User: What is the target, and where does the antibody sit on it?

Expert: It is a DUF3806 domain-containing protein from Eubacteriales, possibly a single domain of it. The site spans helices, strands and loops, mixing hydrophobic side chains with charged ones. All structures and binding effects here are inferred by computation, not measured.

User: Here is the target sequence: MDRLERIFKEASLRAVIFSKKNLGINLDFTEESLGIVDEILEVFHRANEAEEVDDDRLLDLSMTFGGYLGEVISKNIGGDWEENDGKMIFLKVNEKKVLPLNIIYKRINIGERASVERWYNKFKEKL

And the starting antibody Fv: VH: QVQLVQSGAEVKKPGASVKVSCKAFGYSLDNFYIHWVRQAPGQGLEWVGWIYFGSGETNYAQKFQGRVTMTRDTSISTAYMELSRLRSDDTAVYYCARAPEYFYGMEIWGQGTMVTVSS VL: DIQMTQSPSSVSASVGDRVTIACRASESNDNLVNWYQQRPGKAPQLLIYADDYERSGVPSRFSGSGSGTDFTLTINSLQPEDFATYYCQQYHKDRATFGGGTKLEIK

In silico complex, binder last:
């Protein structure tokens, strides 16, 4: 298995385990689960506004739920993890480069305006 | 709070070497690049190189190849930059900054270390 | 290594103004651009990474855009704290390159 694929598959599984263990929520890699992800990330957004999320935790959450978002995209639309010579790691879907980790990071930082589910639906429309 | 704290100001003569340290407090650097960026008085930012903290792999700007060495000590979460054969035009503030492997961008910067090279 | 050319090198503006800062890469590539703000006497701070992803705490009046060789940072409705120097930066072949900087001065 490709190194990037393994890394992000493992990250996505951490999101599933975290959600089951701490919230009693079963994330199932469906497109519909992204609404649930938005609700989970709203909790972290509010914690971040309260300065209860340090930079390392923010990056870890971004890796964890970004891996999950990447797997939802890969399973429901397609795409492969790639790295280019600019050190950018992305999910390539057709000719488009998607940054799932950055989408999660933005959602936690700025809140509902950066909804993951809304982003996903718009991305899918443009395919 | 995530911080990078650098060693103090240095005054050196031409031909000498300087070694600047950059220590992380409260967290591991294992999955981070540590960049070194310098800024001469009144000038812009100039990238010196990076070290990938987890492996010790380095990459240096062409201008500094052969004069710069970047190292790290994983046991104390500290990165180092050593610049040899100093010249007066090496006078600058030297910053360290971290960038996550999977995230992009130099997100956290040290406070800077002034290195003055004068006769 | 690529060259990153910023323009203008300085700009004079008033509080409330809209300012656009340009950055051009010497080669076309698929790499994204980061933007940094540096206030006098302070270390630089990451403002926008990967073209348009604001770092935590960055006001919504800042936005980035661009592709290919041409990238911009836009500041809407300038505030007193925005008077600083701005740098673009791109990675290429595992190395970083900064633009020359744009100093934003109060008019």
């Amino acid at each position: 298995m490709d190194r990037l694929e393994r890394i992000f598959k493992e990250a996505s599984l951490r999101a599933v385990i975290f959600s089951k263990k701490n919230l009693g929520i079963n994330l199932d890699f469906t497109e519909e689960s992204l609404g649930i992800v938005d609700e989970i990330l709203e909790v972290f957004h509010r914690a971040n506004e309260a300065e209860e999320v340090d930079d390392d935790r923010l990056l870890d959450l971004s890796m964890t739920f970004g891996g999950y978002l990447g797997e939802v995209i890969s399973k429901n639309i397609g795409g492969d993890w790639e790295e280019n010579d600019g050190k950018m790691i992305f999910l390539k879907v057709n000719e488009k480069k998607v940054l799932p980790l950055n989408i999660i990071y933005k959602r936690i930082n700025i809140g509902e305006r950066a909804s993951v589910e809304r982003w996903y639906n718009k991305f899918k429309e443009k395919l | 709070q995530v911080q990078l704290v650098q060693s103090g100001a240095e005054v050196k003569k031409p031909g000498a070497s300087v070694k600047v340290s950059c220590k992380a407090f409260g967290y591991s650097l294992d999955n981070f690049y540590i960049h070194w960026v310098r800024q001469a008085p009144g000038q812009g930012l100039e990238w010196v190189g990076w070290i990938y903290f987890g492996s010790g792999e380095t990459n240096y700007a062409q201008k500094f190849q052969g004069r710069v060495t970047m190292t790290r000590d994983t046991s104390i979460s500290t990165a180092y930059m050593e610049l040899s054969r100093l010249r007066s035009d090496d006078t600058a503030v030297y910053y360290c900054a971290r960038a996550p492997e999977y995230f992009y961008g130099m997100e956290i910067w040290g406070q800077g270390t002034m290195v003055t090279v004068s006769s | 290594d690529i060259q990153m050319t910023q323009s203008p090198s300085s700009v004079s503006a008033s509080v409330g103004d809209r300012v656009t800062i340009a950055c051009r890469a010497s080669e076309s590539n698929d790499n994204l651009v980061n933007w940094y703000q540096q206030r006098p006497g302070k270390a630089p701070q990451l403002l926008i990474y990967a073209d348009d992803y604001e770092r935590s705490g960055v006001p919504s009046r800042f936005s980035g855009s661009g592709s290919g060789t041409d990238f911009t940072l836009t500041i809407n409705s300038l505030q007193p704290e925005d008077f600083a120097t701005y740098y673009c930066q791109q990675y290429h072949k595992d190395r970083a390159t900064f633009g020359g900087g744009t100093k934003l001065e109060i008019k």

Numbering is sequential along each chain, and residues without a VH or VL label belong to the target. Is predicted binding better after VH E107N, VL Y91F and VL D94S, or not?

Expert: Far better, yes. In CDR-H3, VH E107 only grazes L59, whereas the asparagine hydrogen-bonds to D55. In CDR-L3, VL S94 keeps the backbone pairing with D85 and adds a hydrogen bond to that residue's backbone, while VL F91 loses most of the tyrosine's packing against G86. Removing two negative charges near target aspartates plausibly helps, though no substitution is isolated. This variant becomes the parent sequence.

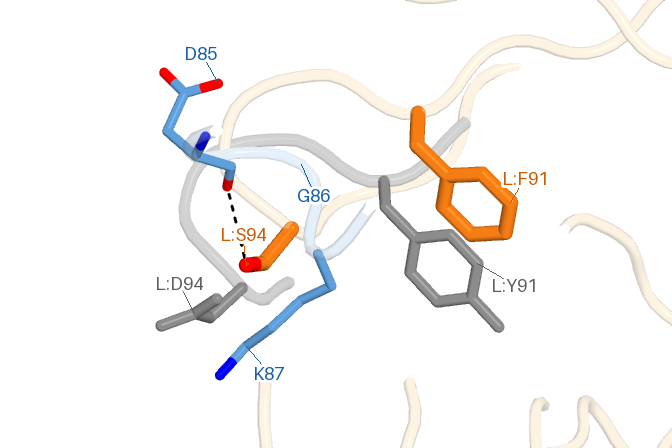
VL D94S and VL Y91F beside D85, G86 and K87, with old side chains gray, new ones orange and target residues blue. Here and below, any dashes link polar atoms that lie close in one sampled model; the text counts only contacts that most of the models share.

User: Is the VL E54L variant expected to bind worse than the parent sequence?

Expert: No, it is about equivalent. This CDR-L2 glutamate hardly reaches K122, and the leucine makes a backbone hydrogen bond to N109. The pose shifts, gaining a salt bridge from VH E101 to R3 but losing VH Y104's contacts with L99 and N102. Such trades may cancel out, and the parent sequence stays.

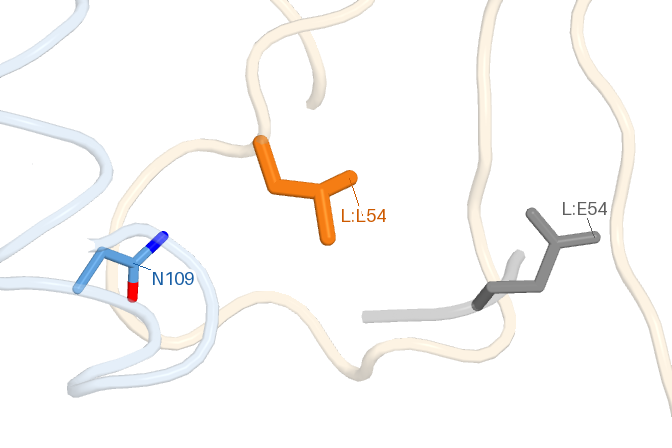
VL E54L near N109, with the old binder laid onto the new pose.

User: Do VH P100G, VH E101S and VL E54Y strengthen binding?

Expert: No, predicted binding gets much weaker. In the parent sequence, VH P100 rests against L59, while the two glutamates only brush R3 and K122. The variant has no reliable pose, so its contacts cannot explain the drop, although glycine in place of proline may loosen CDR-H3. None is kept.

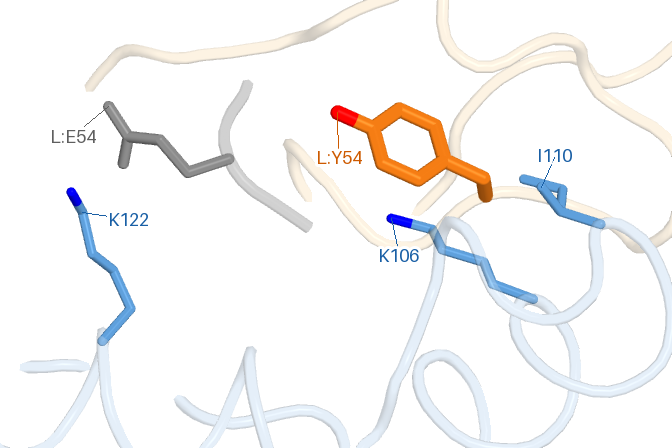
VL E54Y laid onto the earlier pose, near K106, I110 and K122.

User: Do VH I108N, VL D30W and VL K93N reduce affinity?

Expert: Yes, they greatly reduce computed affinity. In CDR-L1, VL W30 retains packing and a backbone hydrogen bond with K97 but cannot form the aspartate's salt bridge. VH N108 trades packing against D55 for a hydrogen bond, and VL N93 turns a faint contact into backbone pairing with D85. The lost charge pair may matter, but the pose also shifts. The parent sequence stands.

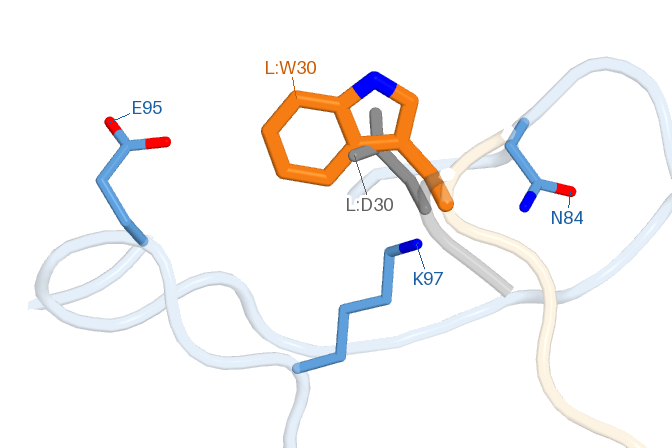
VL D30W with N84, E95 and K97.

User: Is binding better after VL D30E, VL E54L and VL F91Y, or not?

Expert: Better, yes, in the prediction. VL E30 keeps only the salt bridge with K97, VL L54 again bonds through its backbone to N109, and the restored VL Y91 lies against G86 and K87, where phenylalanine only skimmed G86. As the pose shifts, VH Y33 gains a hydrogen bond to K87 and VH E101 pairs with R3. VL E54L alone changes little, so the other two or the combination probably account for the gain. All three carry forward.

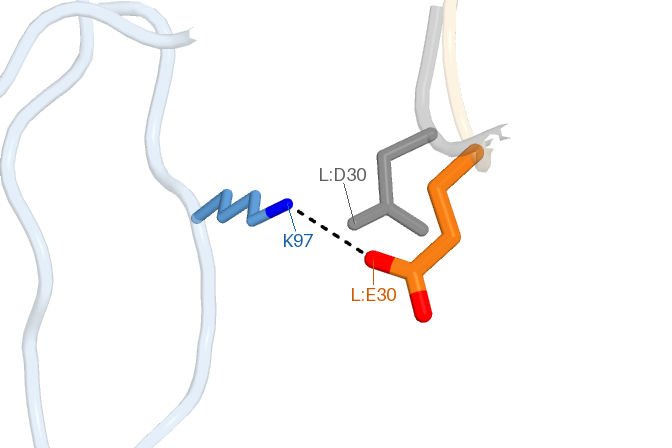
VL D30E beside K97, with the old binder laid onto the new pose.

User: Is the variant with VH E101Q, VH F103Y and VL S94Y worse at binding than the parent sequence?

Expert: Yes, it is predicted to be far worse. Glutamine removes the charge that pairs with R3. One tyrosine adds a hydroxyl to a ring nestled among L59, S62, L101 and Y105, and the other adds bulk where CDR-L3 meets the backbone of D85. Any could hurt, but without a trustworthy pose the cause stays open. The variant is dropped.

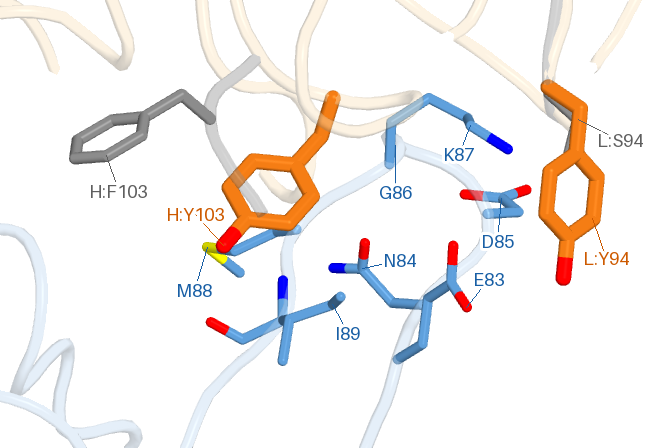
VH F103Y and VL S94Y laid onto the earlier pose, with target residues E83 through I89.

User: Does VL R55H strengthen binding?

Expert: No, modelled binding gets much weaker. The CDR-L2 arginine forms a salt bridge with the target's D55, whereas histidine, shorter and mostly neutral, scarcely reaches D55 or Y105. Neighbouring VL S56 also loses its hydrogen bond to N48. This single substitution suggests that reach and positive charge matter here, and arginine stays.

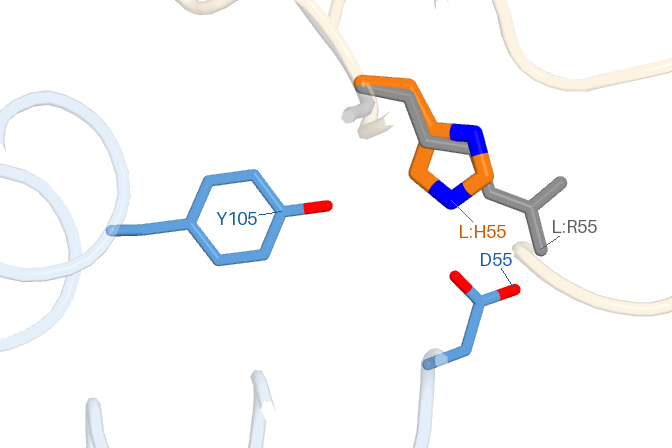
VL R55H with the target's D55 and Y105.

User: Do VH Y104R, VL L54I and VL H92V reduce affinity?

Expert: Yes, predicted affinity falls sharply. VH Y104 lies against K87 and M88 and hydrogen-bonds to the backbone of I89. Arginine retains only the K87 contact, bringing two positive charges together, and VH Y33 and VL Y91 lose their hold on that lysine. VL I54 keeps the N109 bond and VL V92 remains marginal at D85, so repulsion is the likeliest cause, though not an isolated one. Nothing carries forward.

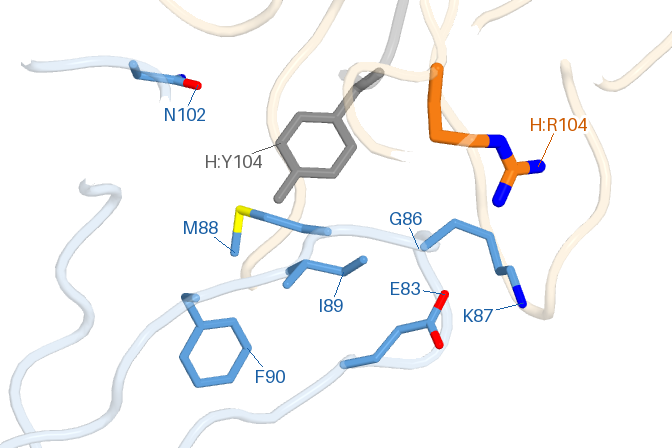
VH Y104R among E83, K87, M88 and I89.

User: Is binding better after VH Y104F, VL Y49W and VL K93P, or not?

Expert: It is not; the prediction is far worse. Without its hydroxyl, VH F104 loses the I89 hydrogen bond and sits against M88 and L99. VL W49, in the framework, adds N102 to the existing Y105 contact. VL P93 touches G86 and K87 but gives up the hydrogen bonds to D85, consistent with proline lacking a backbone NH. The new packing apparently fails to replace these bonds, and the parent sequence remains.

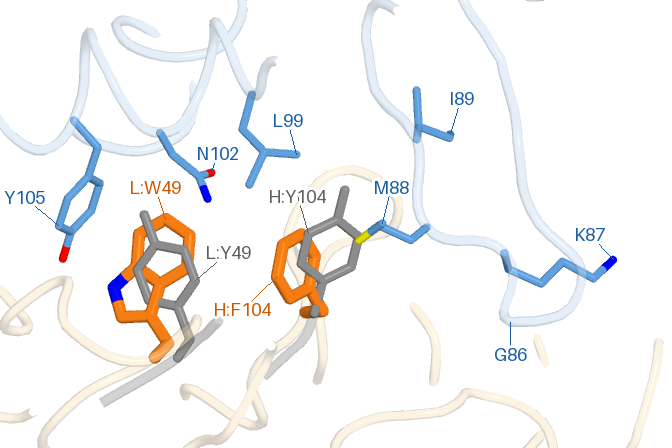
VH Y104F and VL Y49W with M88, I89, L99, N102 and Y105.

User: Is the variant with VH E101P, VL R55K and VL S94Y a worse binder than the parent sequence?

Expert: Yes, it is computed to be much worse. The original residues supply salt bridges to R3 and D55 and backbone pairing with D85, and no dependable pose shows what survives. Both variants containing VL S94Y fare badly, but each has other substitutions, so it is only a suspect. This one is set aside too.

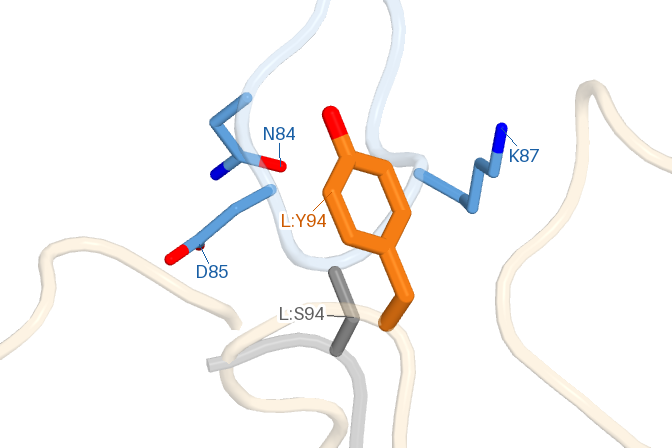
VL S94Y near N84, D85 and K87.

User: Does VL Y49N strengthen binding?

Expert: No, expected binding gets far weaker. The tyrosine leans on Y105, while the small asparagine merely grazes N102, and VL S56 loses its backbone hydrogen bond to Y105. A new salt bridge from VL D52 to K106 does not appear to offset the missing aromatic packing. Tyrosine is retained.

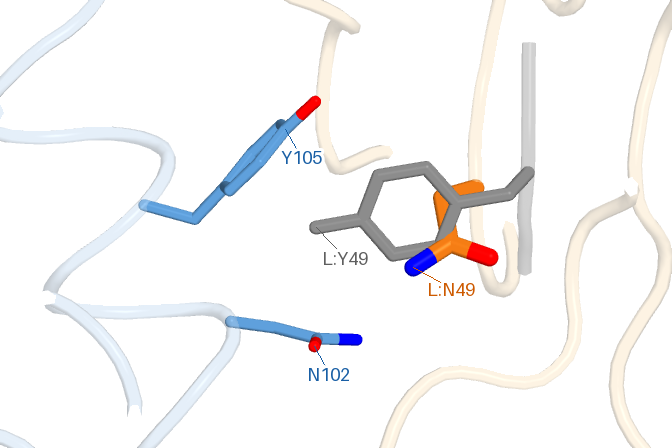
VL Y49N beside N102 and Y105.

User: Does VL Y53L reduce affinity?

Expert: No, it greatly raises predicted affinity. The CDR-L2 tyrosine contacts N102 and K106, and leucine adds Y105 on the same helix. Elsewhere, VL Y49 gains packing and a hydrogen bond with D55, and VH Y104 bonds to E83, although VL N31 and VL S56 lose hydrogen bonds. The smaller, branched side chain may let its neighbours seat more closely. This is the new parent sequence.

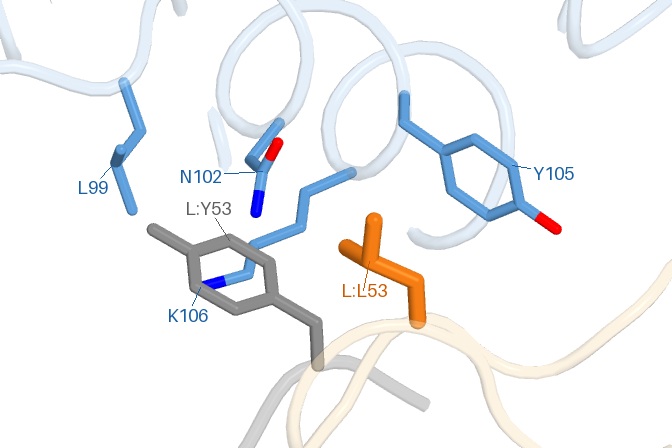
VL Y53L with L99, N102, Y105 and K106.

User: Is binding better after VH P100D, VL N31P and VL Y49F, or not?

Expert: No, predicted binding is worse. VH D100 still touches L59 but puts a charge beside that hydrophobic residue. VL P31 loses the asparagine's hydrogen bond to N84 and its G86 contact. VL F49 holds L59 and Y105 but, lacking the hydroxyl, lets go of D55. Each may contribute, and none is kept.

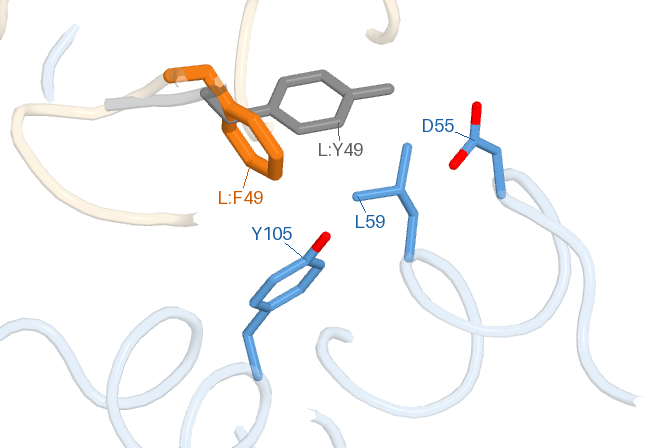
VL Y49F with D55, L59 and Y105.

User: Is the VH R98K variant worse at binding than the parent sequence?

Expert: No, it is modelled as roughly equivalent. Arginine at the base of CDR-H3 forms a salt bridge with D56, while lysine finds no steady partner on the target. That bridge therefore seems to add little. The parent sequence keeps arginine.

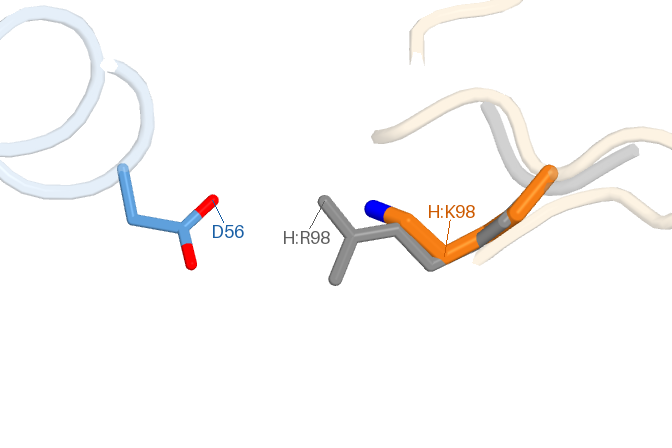
VH R98K near D56.

User: Do VH P100M, VH F103Y and VH N107Y strengthen binding?

Expert: No, computed binding gets far weaker. VH M100 keeps the L59 contact, and VH Y103 gains a hydrogen bond to the backbone of L101 but loses Y105. VH Y107 presses against D55 and L59 and bonds to D56 instead of D55. VL Y49 also loses D55, so the added bulk may disturb the network around that aspartate. The parent sequence is unchanged.

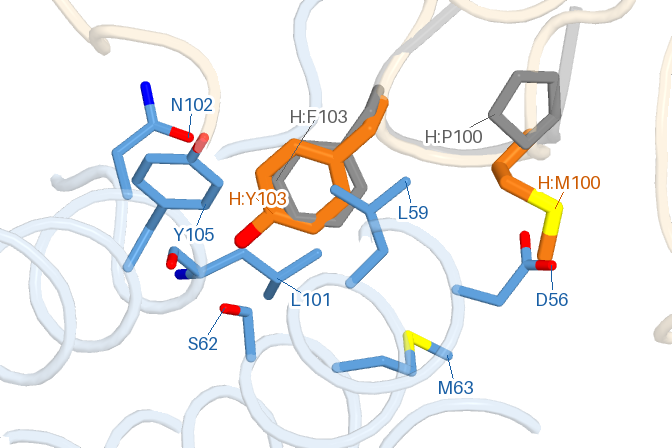
VH F103Y and VH P100M with L59, S62, L101 and Y105.

User: Do VH Y104W, VH N107L and VL L32S reduce affinity?

Expert: Yes, the predicted reduction is large. VH W104 still touches K87 but loses the E83 hydrogen bond. VH L107 lies against D55 without bonding to it, and VL Y49 loses D55 as well. VL S32 still meets M88, with less hydrophobic surface to offer. The missing polar bonds are a plausible cause, and the variant is dropped.

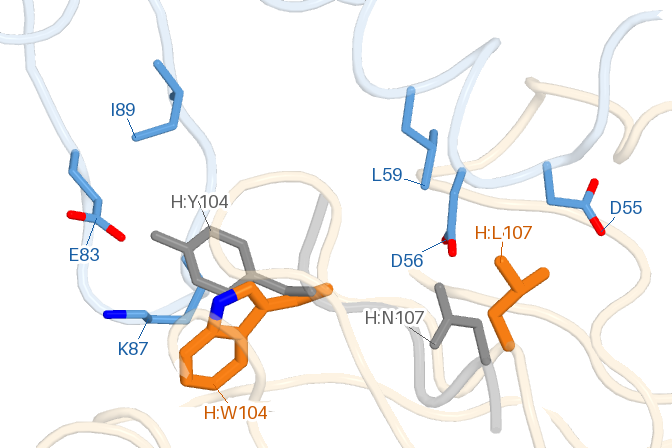
VH N107L and VH Y104W with D55, L59, E83 and K87.

User: Which design ranks highest overall?

Expert: The one carrying VH E107N, VL D30E, VL Y53L, VL E54L and VL D94S. It has a confidently modelled interface and is predicted to bind far better than the start.

Its sequence is: VH: QVQLVQSGAEVKKPGASVKVSCKAFGYSLDNFYIHWVRQAPGQGLEWVGWIYFGSGETNYAQKFQGRVTMTRDTSISTAYMELSRLRSDDTAVYYCARAPEYFYGMNIWGQGTMVTVSS VL: DIQMTQSPSSVSASVGDRVTIACRASESNENLVNWYQQRPGKAPQLLIYADDLLRSGVPSRFSGSGSGTDFTLTINSLQPEDFATYYCQQYHKSRATFGGGTKLEIK

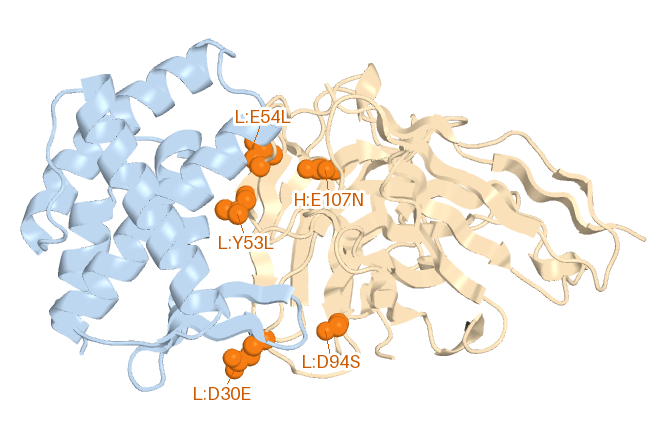
The final complex, with the target pale blue, the binder pale orange and side chains that differ from the start as orange spheres.

User: What does this target want from a binder?

Expert: The predictions most clearly favor three residues facing the helices: VL R55 for a salt bridge to the target's D55, VL Y49 for a ring against Y105 and a hydroxyl toward D55, and a compact hydrophobic VL L53. Each is supported by a single substitution, whereas VH R98's salt bridge appears dispensable.

With less certainty, since those substitutions come in groups, they favor a neutral hydrogen-bond donor such as VH N107 at D55, nonpolar VH P100 and VH F103 against L59, and tyrosines at VH 104 and VL 91 around K87. They also favor an acidic VL 30 facing K97, and a small VL S94 pairing with the backbone of D85.

They disfavor like charges near D55, D85 or K87, bulky residues at VH 107 or VL 94, and prolines that remove hydrogen bonds to N84 and D85.